# Mutations in a nanobody directed at fructose-bisphosphatase

The starting design is a 119-residue nanobody modelled against the strands and adjoining loops of a bacterial fructose-bisphosphatase.

Target sequence: MDGSSNIDANVSIGTLFGIYRRKTISTGECTPSDVLQPAKSLVAAGYIVYGSSTMLVYTTGQGVHGFTLDPSVGEFLLSHEEIEIPKRGSIYSCNEANFPLWSEGVRRYVADFKAKPERQAKSRYIGSLVADFHRTLLYGGIFLYPRDKRYPTGKLRLLYEAGPLSFLAQQAGGRGSDGVKPIVDIVPDKVHQRTSLFIGSEEDILEAEDYIKRFGDSL

Starting nanobody: QVQLVESGGGLVQAGGSLRLSCAASGYTGSIFFNGWYRQAPGKERELVAGIIVIVGTTYYADSVKGRFTISRDNAKNTVYLQMNSLKPEDTAVYYCAALVISSEVNLYWGQGTQVTVSS

Folding the sequences together gives this model.
């Protein structure tokens, strides 16, 4: 999705990167031996998102900051300092066409999110990983791309997608999870290893994990 | 067309100093990150020092903290590594790296410069 296949879309496409202490920088493609480290070991991670303006968002482990391209000067200027994800939000973000393919825990979580009037639930889904994450970073809630019957280990790549995003989320006071545990703690076994992703506001992610524990993650 | 040109490597006695330089040219966009990596024979490449260009934040491997200093001359697009109190275990090929942001994010490497520290 965000690596190579979305370049033709009219919707803006971000570029996601990670920098590791002992190995080469990951920019969506990398050699297998250089980057098999957990995301908690990142020196830096970030992305570029393209929309009505171009924004660079990154962390070095000291909070998350945003820079917006000023086209009149051709430089990135600080526009968002110390971005913090709200602890709880009203937005859920997923491809709901996949609902029948999810586990009972995930289906129940999303259904209950929608059914609670006090949440004032809003559905937002762009279908671009970086764009959906960027909205979640700024406004809170949850973005989820669960494993399902079609992709029993998940679709997103742990090393160069879910990992860097989870590191960013953590540095902004949020959480990235595979439904059971923090993504940032997972040591990858393979460069192209897949995972589920539940990412956003800490309280919303913890609630999703609780639903999965109580109602099951079986496909 | 993107070129990273390293200089300043060589042979030095333990306890000595070297200053590495890396000049960047031919890129489109902005340099987000400069790093100095090193690779000893039979070892994996490792980041020894890095700088996030926009904010000037620096990073050092534990093995070089207090001895190495990364700095950057933004007007010349040149990054430096001042290496003091050199030890034989610092012997390696040192590579300059630049992460360049434009319509894509690309990582570029220099050709490397040998640093040899004799005991």
């Amino acid at each position: 999705m965000d690596g190579s296949s979305n370049i033709d879309a009219n919707v803006s496409i971000g570029t996601l990167f990670g920098i590791y202490r002992r190995k080469t920088i990951s920019t969506g493609e990398c050699t297998p031996s250089d980057v098999l480290q957990p995301a908690k070991s990142l020196v830096a991670a970030g992305y570029i998102v393209y929309g009505s303006s171009t924004m660079l968002v990154y962390t070095t482990g000291q909070g998350v900051h945003g820079f917006t391209l000023d086209p009149s000067v051709g430089e990135f200027l600080l526009s968002h300092e110390e971005i913090e994800i709200p602890k709880r939000g009203s937005i859920y973000s997923c491809n709901e066409a996949n609902f029948p393919l999810w586990s009972e825990g995930v289906r129940r979580y999303v259904a209950d999110f929608k059914a609670k009037p006090e949440r004032q639930a809003k559905s937002r889904y762009i279908g671009s990983l970086v764009a959906d994450f960027h909205r979640t970073l700024l406004y809170g809630g949850i973005f989820l791309y669960p494993r399902d019957k079609r992709y029993p280990t998940g679709k997103l790549r742990l090393l160069y997608e879910a990992g860097p995003l989870s590191f960013l989320a953590q540095q902004a006071g949020g959480r990235g999870s595979d439904g059971v545990k923090p993504i940032v703690d997972i040591v990858p076994d393979k460069v192209h290893q897949r995972t589920s992703l539940f990412i956003g506001s800490e309280e919303d992610i913890l609630e999703a994990e609780d639903y999965i524990k109580r109602f099951g993650d079986s496909l | 067309q993107v070129q990273l040109v390293e200089s300043g490597g060589g042979l030095v006695q333990a306890g000595g100093s070297l200053r590495l330089s890396c000049a960047a040219s031919g890129y489109t966009g902005s340099i987000f990150f400069n790093g100095w990596y090193r690779q000893a024979p039979g070892k994996e490449r490792e980041l020894v020092a890095g700088i996030i260009v926009i904010v000037g934040t620096t990073y050092y491997a534990d093995s070089v903290k207090g001895r190495f200093t990364i700095s950057r001359d933004n007007a010349k697009n040149t990054v430096y590594l001042q290496m003091n109190s050199l030890k034989p275990e610092d012997t390696a090929v040192y590579y300059c790296a630049a992460l360049v942001i434009s319509s894509e994010v690309n990582l570029y490497w220099g050709q490397g410069t040998q640093v040899t520290v004799s005991s």

Numbering is sequential along each chain, not by an antibody scheme. The binder's three recognition loops cover a largely hydrophobic surface. In CDR1, Phe32 rests on target Phe17, Leu56 and Tyr58. In CDR2, Ile52 and Ile54 meet target Tyr58 and Phe67, respectively. CDR3 contributes Leu99, Ile101, Val105 and Leu107, plus backbone hydrogen bonds to target Tyr50. Framework glutamates form salt bridges with target Arg22 and Lys23.

All structures, and every gain, loss or retention of binding, are computed rather than measured. Each variant is made from and compared with the incumbent, the best design so far.

## S103I+V105Q

S103I+V105Q is predicted to be damaging and is dropped. In the incumbent, the Ser103 backbone hydrogen-bonds to target Tyr50, and Val105 lies against target Thr15 and Phe17. The variant cannot be placed reliably. Polar glutamine may suit the valine's site poorly, although either mutation could be responsible.

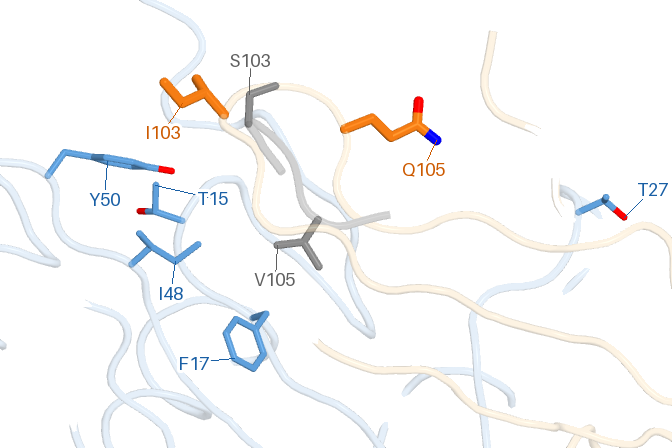
S103I+V105Q near target Thr15, Phe17 and Tyr50, with old side chains in gray, new ones in orange and target residues in blue. The close-ups each come from a single predicted structure, whose polar contacts are dashed; the text goes by what most predictions agree on, which may be fewer bonds.

## F32W+I54K+L99D

With F32W+I54K+L99D, predicted binding is far weaker. All three original residues meet target aromatics: Phe32 and Leu99 share Phe17, and Ile54 contacts Phe67. No dependable binding mode emerges. Burying lysine and aspartate there would probably be costly, and tryptophan may be too bulky.

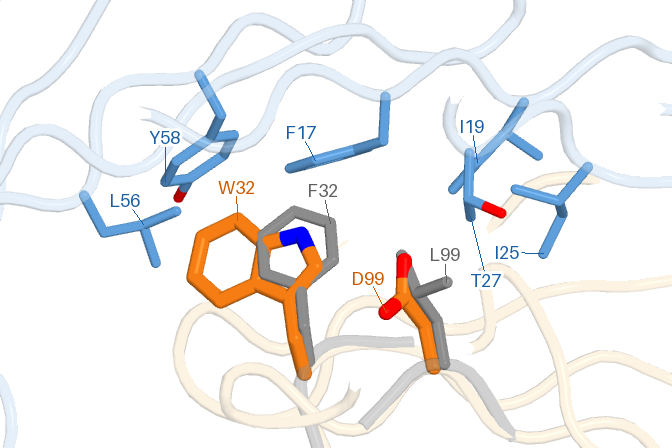
F32W+L99D overlaid on the earlier pose, beside target Phe17, Ile25, Leu56 and Tyr58.

## V55I+L107S

V55I+L107S is far inferior by the score. Binder Val55 only grazes target Tyr58 and Phe67, whereas Leu107 sits against target Ile25. The variant's placement is uncertain, but a small polar serine would plausibly give up the leucine's hydrophobic contact.

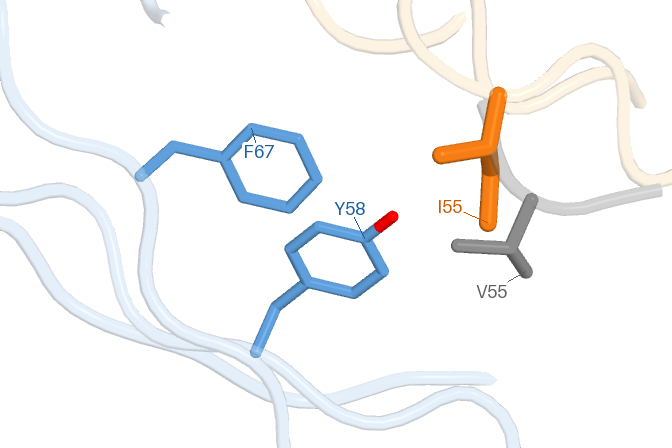
V55I beside target Tyr58 and Phe67.

## I54M+V55Y+E104T

The modelled interface deteriorates sharply with I54M+V55Y+E104T. Beforehand, Ile54 rests on target Phe67, Val55 skims the same area, and Glu104 brushes target Thr15 and Tyr50. Methionine and tyrosine side by side may crowd CDR2, but there is no trustworthy pose to confirm this.

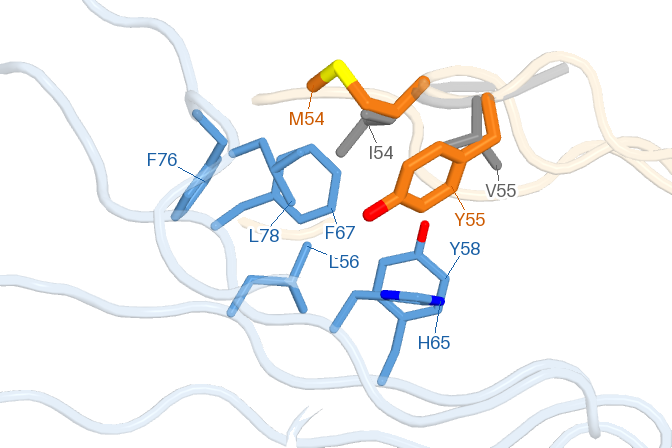
I54M+V55Y overlaid on the earlier pose, near target Tyr58, Phe67 and Phe76.

## V105I+L107R

V105I+L107R is predicted to be severely damaging. It alters the Val105 contact with target Thr15 and Phe17 and the Leu107 contact with target Ile25, and leaves the binding mode unresolved. Arginine, like serine earlier, may be a poor substitute for leucine against a nonpolar partner.

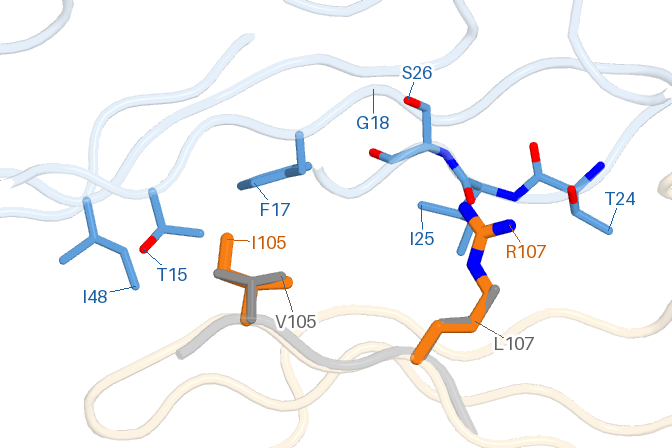
V105I+L107R overlaid on the earlier pose, near target Thr15, Phe17 and Ile25.

## V100I+S102G+V105A

Predicted binding is weaker for V100I+S102G+V105A, so the starting design remains the incumbent. Val100 has no consistent partner, while the Ser102 backbone bonds to target Tyr50. The variant has no convincing placement. Glycine may loosen CDR3, and alanine would offer target Thr15 and Phe17 less surface than Val105 does.

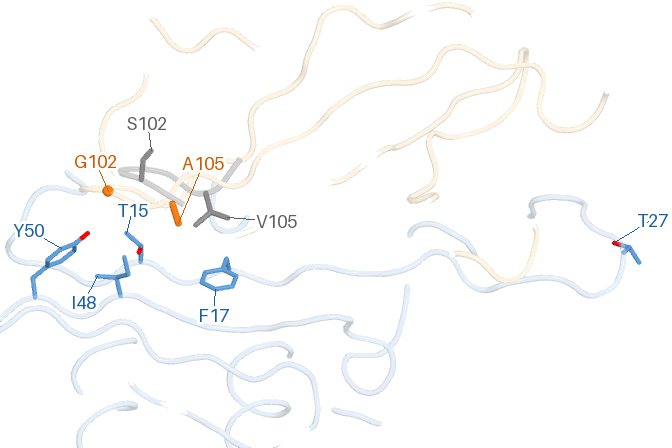
S102G+V105A near target Thr15, Phe17 and Tyr50.

## S30I+E104P

The modelled interface improves with S30I+E104P, which becomes the incumbent. Ser30 has no stable contact, but Ile30 reaches target Phe76. Pro104 gives up the glutamate's marginal contacts with target Thr15 and Tyr50. Elsewhere, binder Arg45 gains a backbone-to-backbone hydrogen bond with target Lys23, while Phe33 and Leu99 lose packing against target Ile25, and Glu46 against target Arg22. The added hydrophobic contact is a likely benefit, though proline may also help by stiffening CDR3.

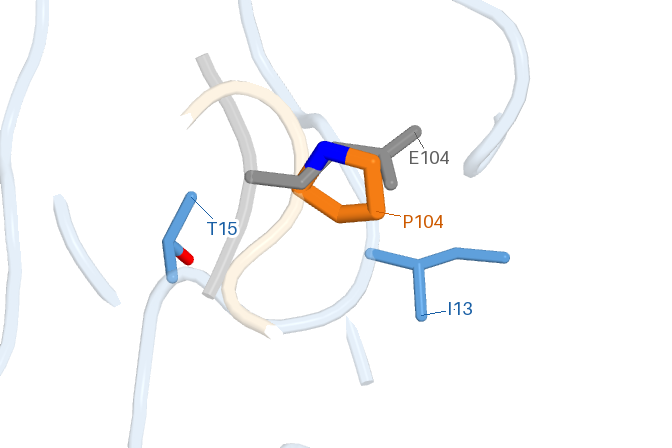
E104P beside target Ile13 and Thr15.

## I101L+V105A

I101L+V105A makes predicted binding much weaker and is discarded. In the incumbent, Ile101 fits against target Ile48 and Leu56, and Val105 against target Thr15. The variant's orientation is unclear. Both replacements are nonpolar, which suggests that shape and size matter as well as hydrophobicity.

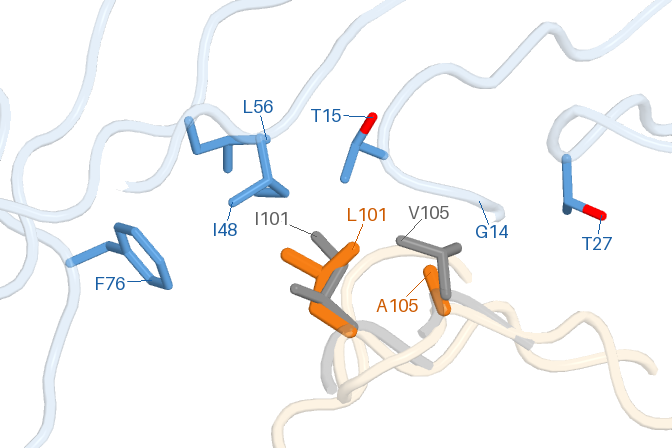
I101L+V105A overlaid on the earlier pose, near target Thr15, Ile48 and Leu56.

## V55G+S102E+S103R

V55G+S102E+S103R is predicted to be advantageous, and all three mutations are carried forward. Arg103 lies against target Tyr50, which Ser103 only brushes in the preceding incumbent. Glu102 loses the serine's backbone bond to that tyrosine and finds no steady partner. Gly55 gives up the packing that Val55 has by now acquired on target Tyr58 and Phe67, while binder Ile52 regains its contact with Tyr58. Arginine's long chain and flat guanidinium group suit an aromatic ring and may outweigh the losses, but the three contributions are not separated.

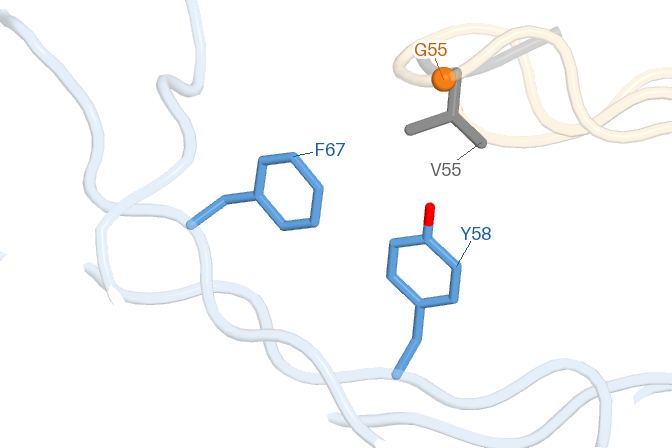
V55G beside target Tyr58 and Phe67.

## I30S+R103E

By the score, I30S+R103E is far inferior. Returning to Ser30 removes the contact with target Phe76. Glu103 still lies against target Tyr50, but with the opposite charge. The result fits a useful role for Ile30, although the charge reversal could also contribute.

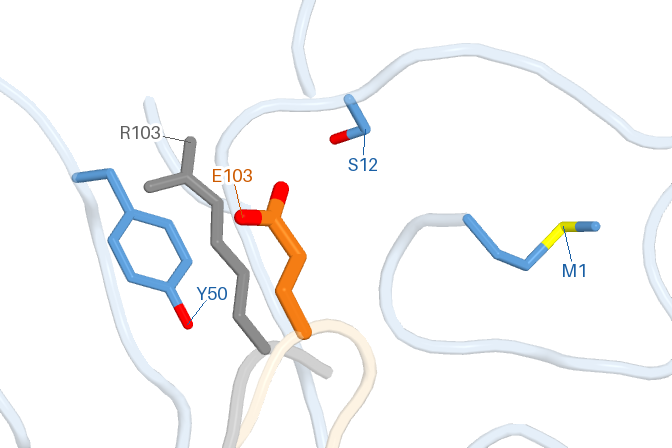
R103E near target Met1, Ser12 and Tyr50.

## E102G+R103S+P104G

With E102G+R103S+P104G, the modelled interface deteriorates. Backbone hydrogen bonds from Gly102 and Ser103 to target Tyr50 replace the arginine's packing, position 104 remains peripheral, and binder Ile101 loses contact with target Phe76. The new bonds evidently do not compensate, perhaps partly because two glycines make the loop more costly to order.

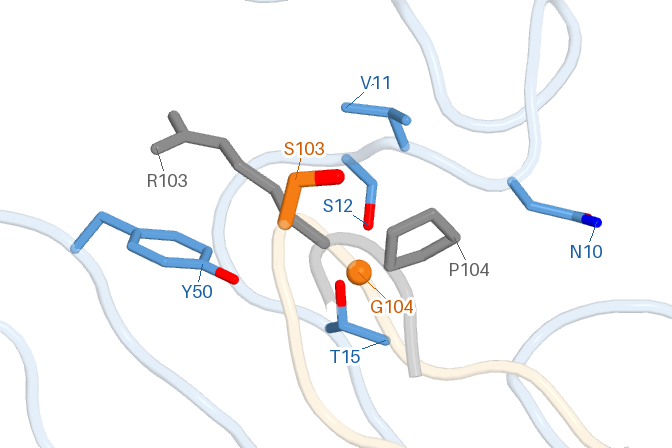
R103S+P104G near target Ser12, Thr15 and Tyr50.

## Y59V+L99F

Y59V+L99F is predicted to be damaging. Val59 keeps the contact with target Val43 but cannot make the tyrosine's hydrogen bond to target Arg21. Phe99 retains target Phe17 while exchanging Ile19 and Ile25 for the more polar Thr27. These losses appear to outweigh gains elsewhere, including a backbone hydrogen bond from binder Ile54 to target Tyr58.

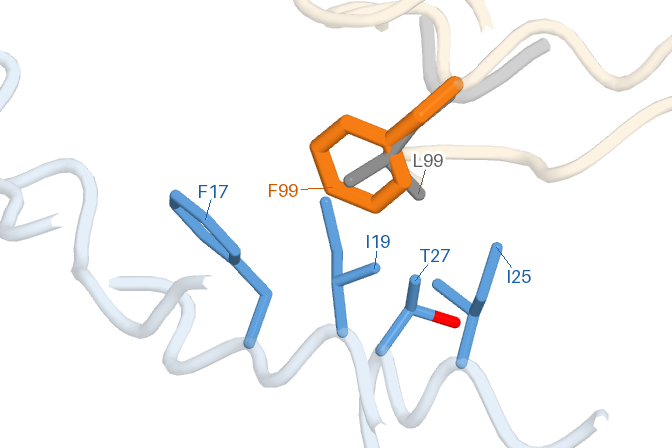
L99F among target Phe17, Ile19, Ile25 and Thr27.

## I101L+V105A

On the present incumbent, I101L+V105A gives far weaker predicted binding, as it does on the earlier one. Here the nanobody adopts a shifted pose. Leu101 keeps target Ile48 and Leu56 but loses Phe76, and Ala105 leaves target Thr15 and merely grazes Thr27. At least one of the two β-branched residues probably helps to seat CDR3.

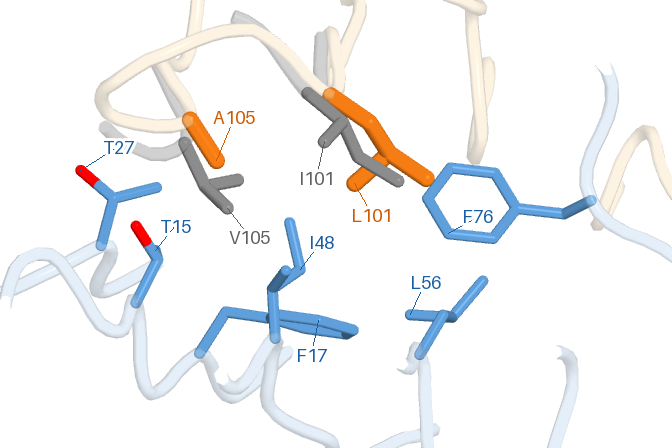
I101L+V105A near target Thr15, Ile48, Leu56 and Phe76.

## F32P+I54T+V105I

F32P+I54T+V105I is predicted to be highly damaging. The incumbent sets Phe32 on target Phe17, Leu56 and Tyr58, Ile54 on target Phe67 and Phe76, and Val105 on target Thr15. No reliable complex is obtained for the variant. Proline removes an aromatic ring and may distort CDR1, while threonine brings a hydroxyl to a nonpolar site.

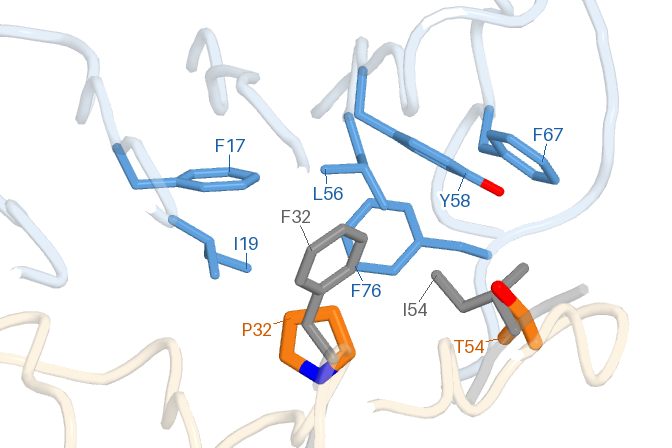
F32P+I54T overlaid on the earlier pose, near target Phe17, Tyr58, Phe67 and Phe76.

## Y59L+I101F

The modelled interface deteriorates greatly with Y59L+I101F. Leu59 loses the hydrogen bond to target Arg21 and scarcely reaches Val43. Phe101 keeps target Ile48 but not Leu56 or Phe76. Binder Ile30 and Ile52 also lose target Phe76 and Thr60, respectively, although Ile54 gains contacts with target Leu56 and Tyr58. The rigid ring at 101 may fit poorly and displace neighbouring loops.

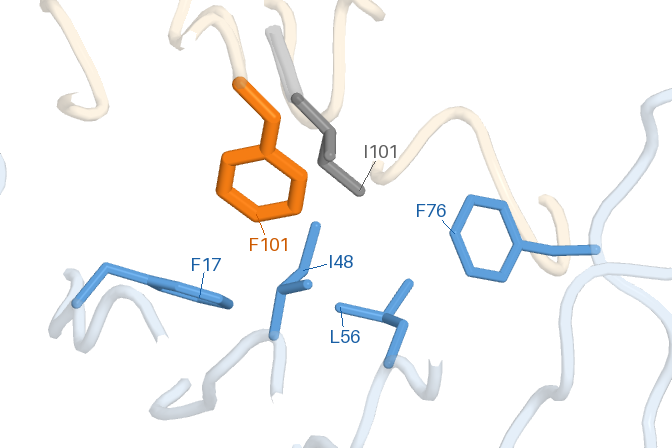
I101F among target Phe17, Ile48, Leu56 and Phe76.

## G55S+Y59W+N106A

G55S+Y59W+N106A is predicted to be tolerated, leaving binding about level, and the incumbent is kept. Trp59 lies against target Arg21 and Val43, so added packing may offset the lost hydrogen bond. Ser55, like glycine, only skims target Tyr58, and Ala106 brushes target Thr27 where asparagine has no steady partner. Binder Ile54 gains packing on target Tyr58.

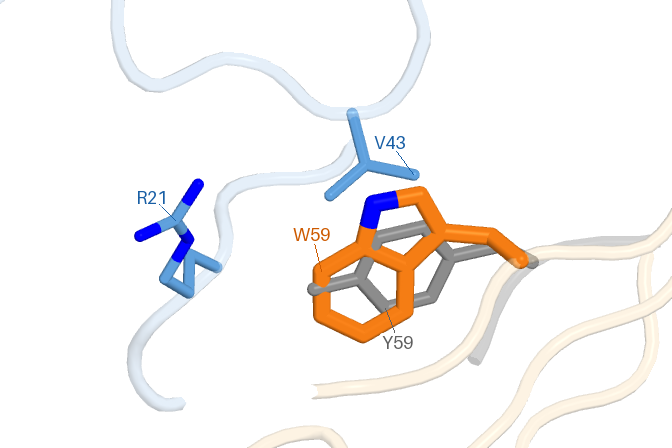
Y59W beside target Arg21 and Val43.

## S30I+V55G+S102E+S103R+E104P

The best design overall combines S30I+E104P with V55G+S102E+S103R. Its predicted binding is far stronger than that of the starting design, and its interface is modelled with confidence.

Final nanobody: QVQLVESGGGLVQAGGSLRLSCAASGYTGIIFFNGWYRQAPGKERELVAGIIVIGGTTYYADSVKGRFTISRDNAKNTVYLQMNSLKPEDTAVYYCAALVIERPVNLYWGQGTQVTVSS

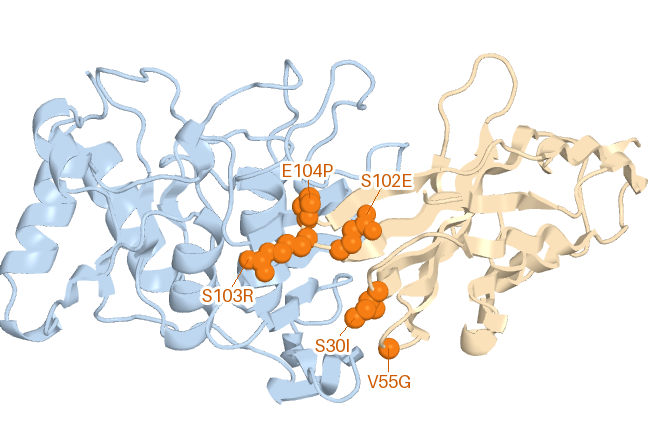
The final complex, with the target in pale blue, the binder in pale orange and side chains that differ from the start as orange spheres.

## What the target wants from a binder

The predictions favor closely fitted hydrophobic side chains across the target's strands. Binder Phe32 and Leu99 cover target Phe17 and its neighbours. Ile30, Ile54 and Ile101 converge on target Phe76, with Ile54 also reaching target Phe67, and Ile101 target Ile48 and Leu56. Val105 and Leu107 extend this surface to target Thr15 and Ile25.

Around that core, the favored design has Arg103 against target Tyr50 and an aromatic residue at 59, tyrosine or apparently tryptophan, beside target Arg21 and Val43. Its framework holds a target loop through a salt bridge from Glu44 to Arg22 and a backbone bond from Arg45 to Lys23. Binder positions 55, 102 and 104 make little direct contact and accommodate a small residue, glutamate and proline, respectively.

The predictions argue against putting polar or charged residues at the hydrophobic positions, reshaping those side chains even conservatively, placing aliphatic residues at 59, or adding glycines to CDR3. Because every variant combines mutations, these preferences for individual positions remain inferences.